Interviewer: The target is a nuclear transport factor 2 family protein from an unclassified Bradyrhizobium.

Target sequence: MKKEEMMTINRDHAAAADHEAVARNVEAFRLAQIAADPKALSVLCSDDLSYSHSSGFLEDKAAFIANATDGKTEFLSIAYKDPTIKIVGPAAIVRFHWMAEMMTDGKKVANSLHILMNWLKQGDEWKLLSRSATKL

Starting nanobody, numbered sequentially along the chain: EVQLVESGGGLVQTGDSLRLSCAASGSILNTGAAAWFRQAPGKQRELVARVRINGNLEYADFAKVRFTISRDTAKQTVYLQMSSLRPEDTAVYYCAVDSLYVDYWGQGTQVTVSS

Here is the predicted structure of the unmutated complex.
Amino acid sequence: MKKEEMMTINRDHAAAADHEAVARNVEAFRLAQIAADPKALSVLCSDDLSYSHSSGFLEDKAAFIANATDGKTEFLSIAYKDPTIKIVGPAAIVRFHWMAEMMTDGKKVANSLHILMNWLKQGDEWKLLSRSATKL
Amino acid sequence: EVQLVESGGGLVQTGDSLRLSCAASGSILNTGAAAWFRQAPGKQRELVARVRINGNLEYADFAKVRFTISRDTAKQTVYLQMSSLRPEDTAVYYCAVDSLYVDYWGQGTQVTVSS
């Protein structure tokens, strides 16, 4: 096996491991959001998080976690449809259709969004660096 | 509970002006984009005007000259100033706020413009 082929194979194995790690953290984030779990969300998010809602409202890490866990919105379900993960060095581009059913102010509502997430490998851990939503 | 309550509708004559108000409970205008929609008899609901979080305004073509949307976040109120009203402006006008993960809608206020 030539040197160049071995380096390509090693890169492919590293990318596959990174892809799996990002996929695990994306799923953990989905579950943490449903659970409104501030510790889990804090572990998964970069301290530099930029989180935007489809309205254009922007949150840093502290604001995102506060609003996600204040009890005003309860997620009954969140589904990620057609997820894709693309590893680009220490960055990962994740896209999916976000489909949720929730209780807010005593009313059951549903919403669907297209989500862009950017994850960044910080040390040995993949952290959510940015998330943006657009309306479908 | 979050509610949107429209007011200011009624029966007016062609050429009149009318100001619609939408009172939002809580602080949803701090995190939400606000809009007015209308639905005329036999027609689909259509956007009239929107004010985005950054303050940018959007108007439907029919509203660009005659209508003005504004927002007062201190009062948690959205306004639609309508001038030079025409019979084709007759509709139920709805206030809407897209905040965080939820689209909030009011019950609507009737505007009727007689010839």

Designer: All structures and binding outcomes here are computed predictions, with no experiment behind them.

Interviewer: The first step pairs A33I with Y101F. The binder's Ala33 grazes target Ser55. Its Tyr101, in CDR3, hydrogen-bonds to target Gln33 and Tyr51, makes a backbone hydrogen bond to Asn111, and lies against Tyr51, His53, Phe75 and Trp98. Is predicted affinity left intact?

Designer: No, it drops sharply, with no reliable pose. Phenylalanine lacks the hydroxyl for those side-chain hydrogen bonds, though the bulkier isoleucine could also be responsible.

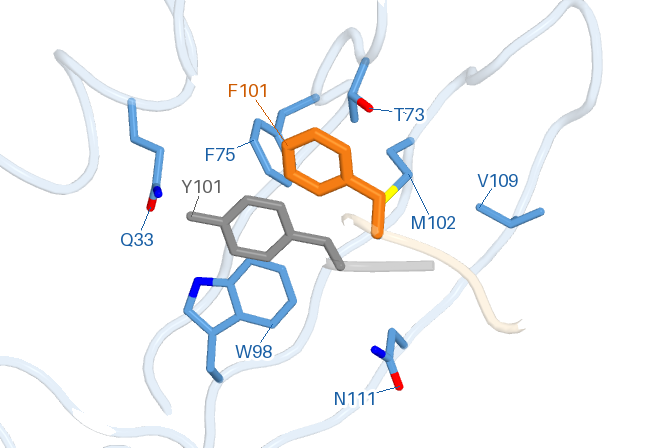
Y101F overlaid on the parent's pose near target Gln33, Phe75 and Trp98, with the old side chain gray, the new one orange and target residues blue. The close-ups each come from a single predicted structure, whose polar contacts are dashed; the text counts only contacts that most of the models share.

Interviewer: Next come I53L and L100P. The binder's Ile53, in CDR2, rests on target Ser55 and Phe57, and its Leu100, in CDR3, on His53 and Phe57. Do they push affinity up or down?

Designer: Far down, in the prediction, and the placement becomes uncertain. Proline may distort CDR3, while leucine branches differently from isoleucine and may fit poorly.

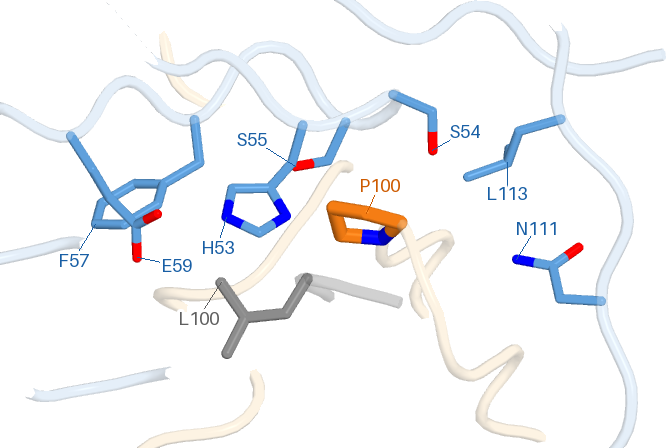
L100P overlaid on the parent's pose near target His53 and Phe57.

Interviewer: Take L100Q with Y104K. The binder's Leu100 lies on those two rings, and its Tyr104 just brushes target Thr104. Is this predicted to be the better binder?

Designer: No, much worse, without a dependable pose. Polar glutamine is probably a poor partner for that aromatic patch, but the lysine's share is unknown.

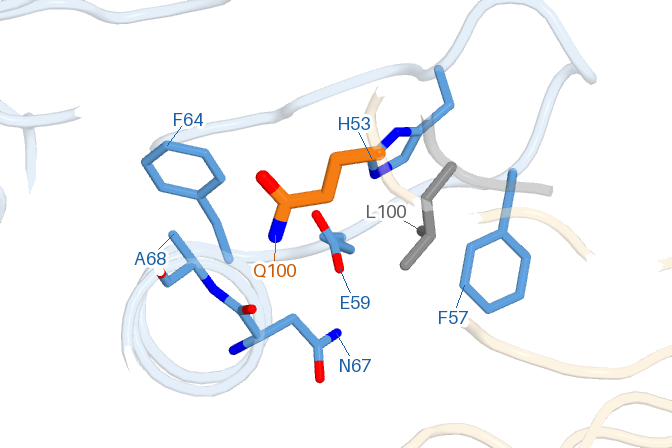
L100Q beside target His53, Phe57 and Asn67.

Interviewer: Now D98T and V102R, both in CDR3. The binder's Asp98 hydrogen-bonds to target Ser54, contacts Ser55 and forms a salt bridge with Lys135. Its Val102 sits on target Val109. Is affinity better than the parent's?

Designer: No, predicted affinity is far poorer, and no convincing complex emerges. Threonine cannot keep the salt bridge, and arginine brings a long, charged chain to a hydrophobic contact. Either could hurt.

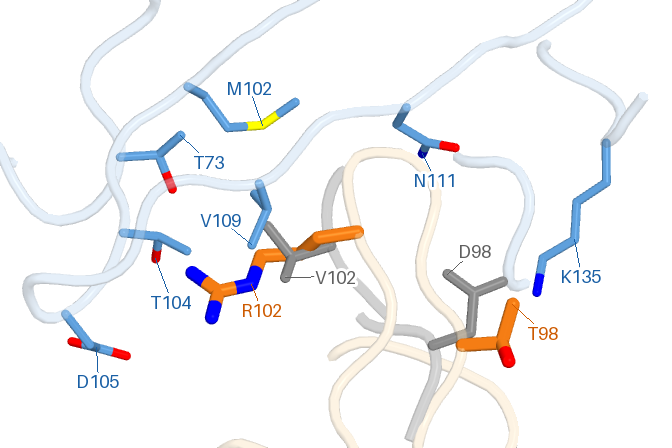
V102R and D98T overlaid on the parent's pose near target Val109 and Lys135.

Interviewer: The binder's Thr31, in CDR1, makes a backbone hydrogen bond to target Ser55 and touches Phe57, while its Tyr101 bonds to Gln33 and Tyr51. Are T31M and Y101M together expected to enhance or reduce affinity?

Designer: To reduce it greatly, leaving the pose unresolved. Methionine offers neither tyrosine's ring nor its hydroxyl, a plausible cause, although the CDR1 edit may contribute.

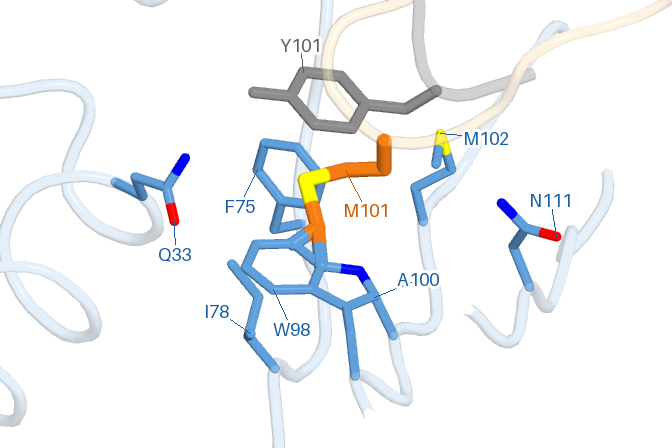
Y101M among target Gln33, Phe75 and Trp98.

Interviewer: What about D98E with Y101W? The binder's Asp98 pairs with target Lys135, and its Tyr101 nestles against Phe75 and Trp98. Does affinity hold?

Designer: No, predicted affinity falls steeply, with no trustworthy pose. Charge and aromatic character survive, but both side chains grow, so exact reach and shape may matter.

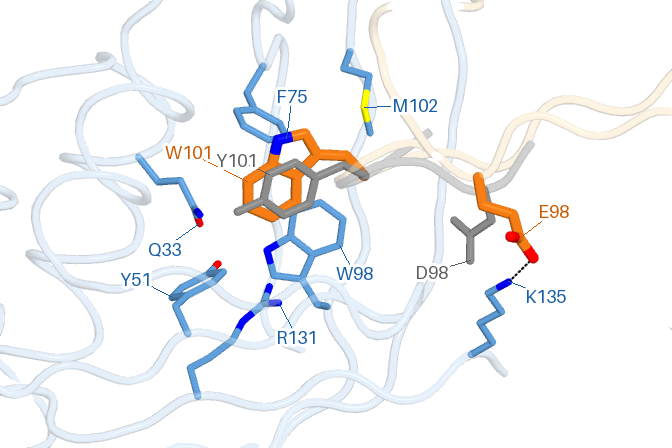
Y101W and D98E near target Tyr51, Trp98 and Lys135.

Interviewer: Then R52K and I53V, in CDR2. The binder's Arg52 has no lasting target contact, and its Ile53 leans on target Ser55 and Phe57. In your opinion, up or down?

Designer: Up, by a large predicted margin, so this becomes the parent. Lys52 hydrogen-bonds to the backbone of target Ser54. Val53 keeps the packing and adds a backbone-to-backbone hydrogen bond with Ser55. The binder's Ala33 now settles against Ser55, while its Asp98 loses that contact. Smaller side chains may let CDR2 approach the target loop more closely, but neither edit can take the credit alone.

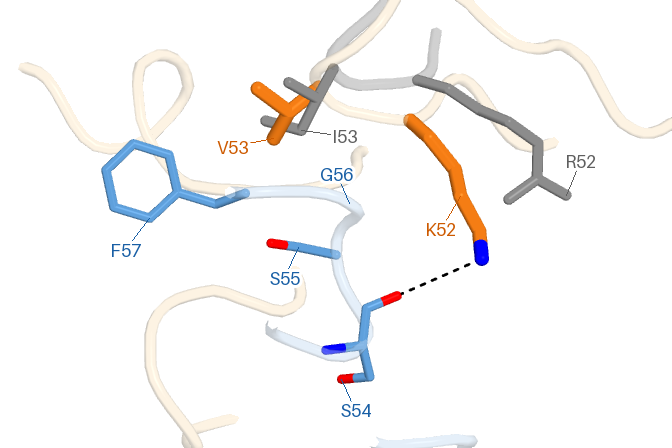
I53V and R52K beside target Ser54, Ser55 and Phe57.

Interviewer: On that parent come G32H and Y104F. The binder's Gly32, in CDR1, skims target Ser55, and its Tyr104 skims target Thr104. Does the prediction make this the better binder?

Designer: No, a far worse one, with no settled pose. Such light contacts explain little. Histidine might crowd the loop or disallow a backbone shape that glycine permits.

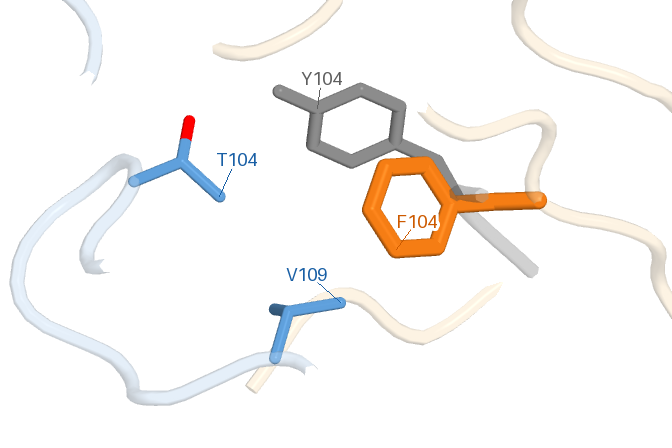
Y104F near target Thr104 and Val109.

Interviewer: Consider V53F with L100F. The binder's Val53 has its backbone bond to target Ser55 and touches Phe57, while its Leu100 contacts His53 and Phe57. Does this beat the parent's affinity?

Designer: No, it is predicted to be much poorer, and no pose is credible. A ring replacing the compact valine could push CDR2 away, though this pair alone cannot assign blame.

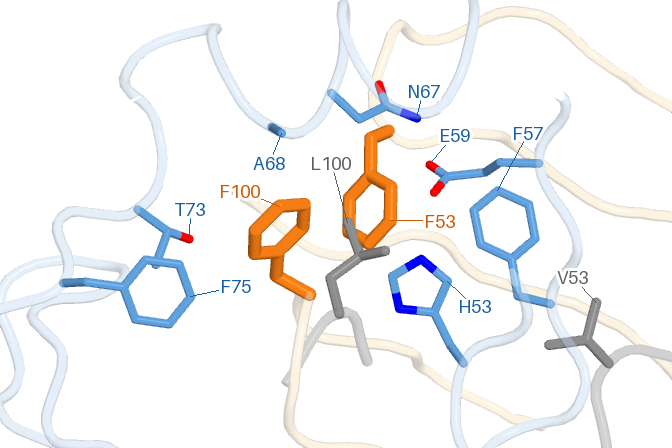
L100F and V53F with target His53, Phe57 and Asn67.

Interviewer: Now L100F comes with Y104F. Again, the binder's Leu100 lies on target His53 and Phe57, and its Tyr104 hardly reaches target Thr104. Enhancing or reducing?

Designer: Expected to be enhancing, and both edits carry forward. Phe100 keeps both contacts and adds target Asn67, while Phe104 remains marginal. The binder's Val102 gains target Met102, and its Asp98 loses packing on Lys135 but retains the salt bridge. A broader ring plausibly covers the aromatic patch better, though its effect is not isolated. Since both edits are tolerated here, G32H and V53F are the likely culprits in the previous two steps.

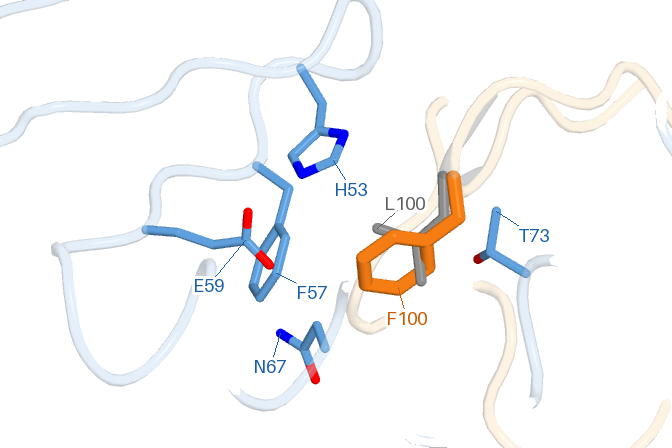
L100F beside target His53, Phe57 and Asn67.

Interviewer: Next are K52N and Y101V. The binder's Lys52 bonds to the backbone of target Ser54 and touches Ser55. Its Tyr101 retains its hydrogen bonds, surrounded by target His53, Thr73, Phe75 and Trp98. Is affinity preserved?

Designer: No, the predicted loss is large, and the binder finds no clear placement. Asparagine may be too short to reach Ser54, and valine would probably leave much of the tyrosine's pocket empty.

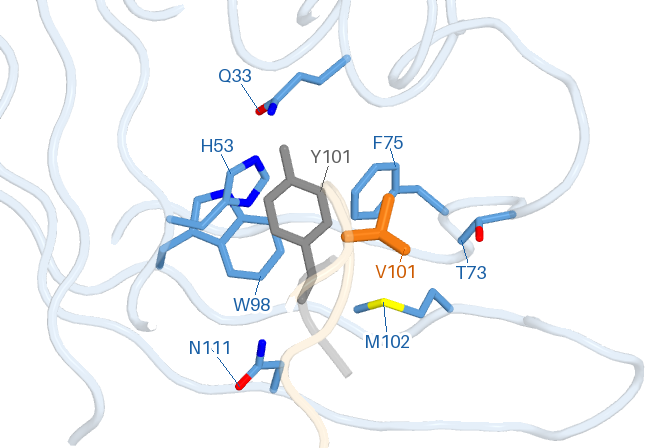
Y101V among target Gln33, His53, Phe75 and Trp98.

Interviewer: How about V53L with D98N? The binder's Val53 fits against target Ser55, Gly56 and Phe57, and its Asp98 links to Ser54 and Lys135. Which way does affinity move?

Designer: Steeply down, as modelled, with the pose in doubt. Asparagine resembles aspartate in size but lacks the charge for the salt bridge. Leucine may also be too large for that spot.

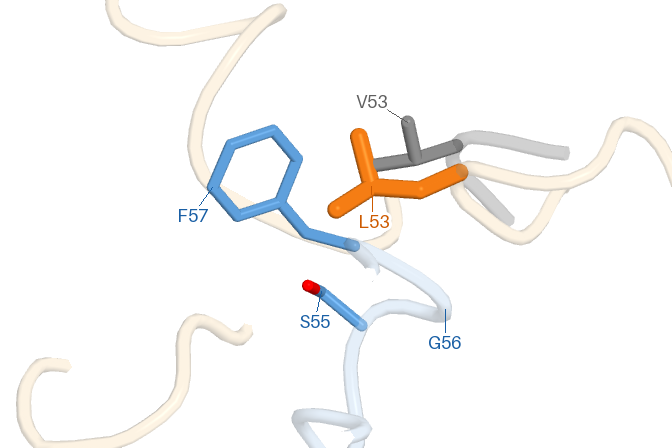
V53L overlaid on the parent's pose near target Ser55, Gly56 and Phe57.

Interviewer: Take D98T with V102A. The binder's Asp98 holds target Ser54 and Lys135, and its Val102 contacts target Met102, Thr104 and Val109. Is the variant predicted to bind better?

Designer: No, far worse, and it lacks a reliable pose. The charge pair goes and the hydrophobic side chain shrinks, so both changes probably remove something useful.

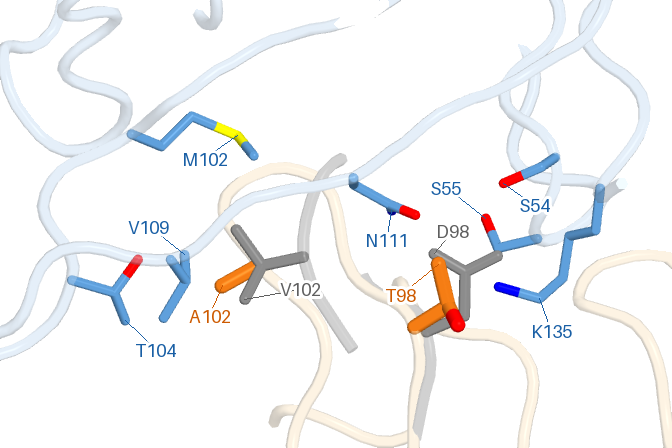
V102A and D98T overlaid on the parent's pose near target Met102, Val109 and Lys135.

Interviewer: Then V53P and D98E. The binder's Val53 shares a backbone hydrogen bond with target Ser55, and its Asp98 bridges to Lys135. Is affinity higher than the parent's?

Designer: No, computed affinity is much lower, with no firm placement. Proline has no backbone NH to donate and could reshape CDR2, while glutamate's extra carbon may misplace the charge.

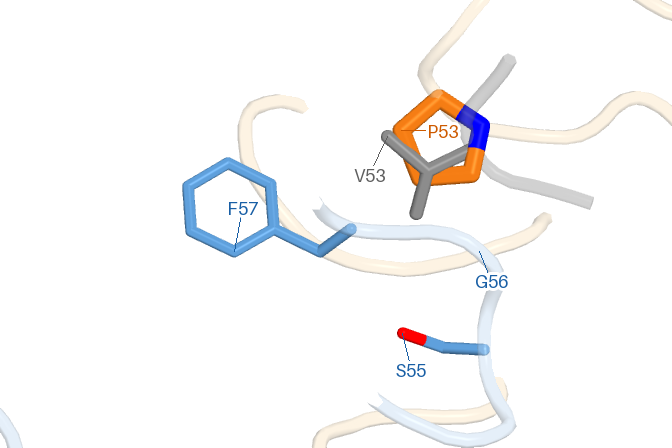
V53P beside target Ser55, Gly56 and Phe57.

Interviewer: Now N30L and Y101Q. The binder's Asn30, in CDR1, only grazes target Phe57, while its Tyr101 bonds to Gln33 and Tyr51 amid aromatic neighbors. Would you expect enhancement or reduction?

Designer: A large predicted reduction, with no dependable complex. Glutamine can hydrogen-bond but probably cannot replace the ring's packing. The leucine's effect cannot be separated out.

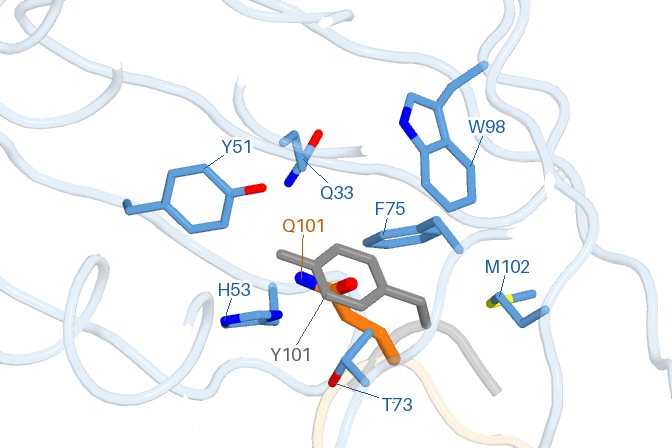
Y101Q overlaid on the parent's pose near target Gln33, Tyr51, Phe75 and Trp98.

Interviewer: Which design is best overall?

Designer: The one carrying R52K, I53V, L100F and Y104F. It is predicted to bind far better than the start, with moderate confidence in its interface.

Its sequence is: EVQLVESGGGLVQTGDSLRLSCAASGSILNTGAAAWFRQAPGKQRELVARVKVNGNLEYADFAKVRFTISRDTAKQTVYLQMSSLRPEDTAVYYCAVDSFYVDFWGQGTQVTVSS

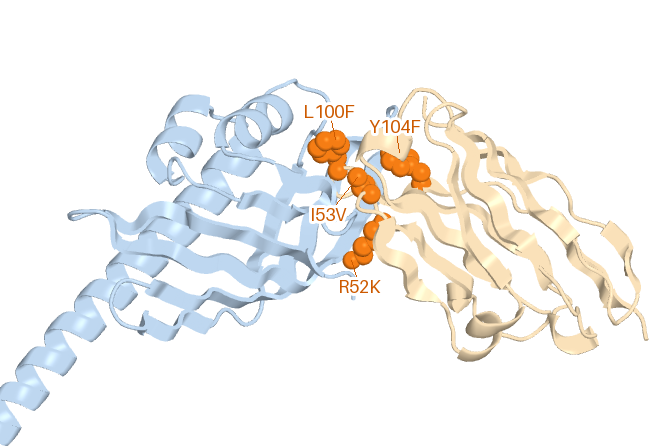
The final complex, with the target pale blue, the binder pale orange and side chains that differ from the start as orange spheres.

Interviewer: What does this target want from a binder?

Designer: The predictions favor a CDR3 with tyrosine at 101, hydrogen-bonding to target Gln33 and Tyr51 among aromatic rings, and a hydrophobic residue at 100, phenylalanine in the best design, against His53 and Phe57. They favor aspartate at binder position 98 for target Ser54 and Lys135, which the binder's Asp103 also pairs with, and valine at 102 against target Met102, Thr104 and Val109.

Along the target's stretch from Ser54 to Phe57, they favor a close backbone fit, with the binder's Thr31, Lys52, a compact Val53 and small residues at 32 and 33. At the edge, the binder's Glu1 and Val2 meet target Asp105.

Because edits always come in pairs, the warnings are inferences. The predictions argue against replacing the binder's Tyr101 or Asp98, even conservatively, against leucine, phenylalanine or proline at 53, against glutamine or proline at 100, and against arginine or alanine at 102.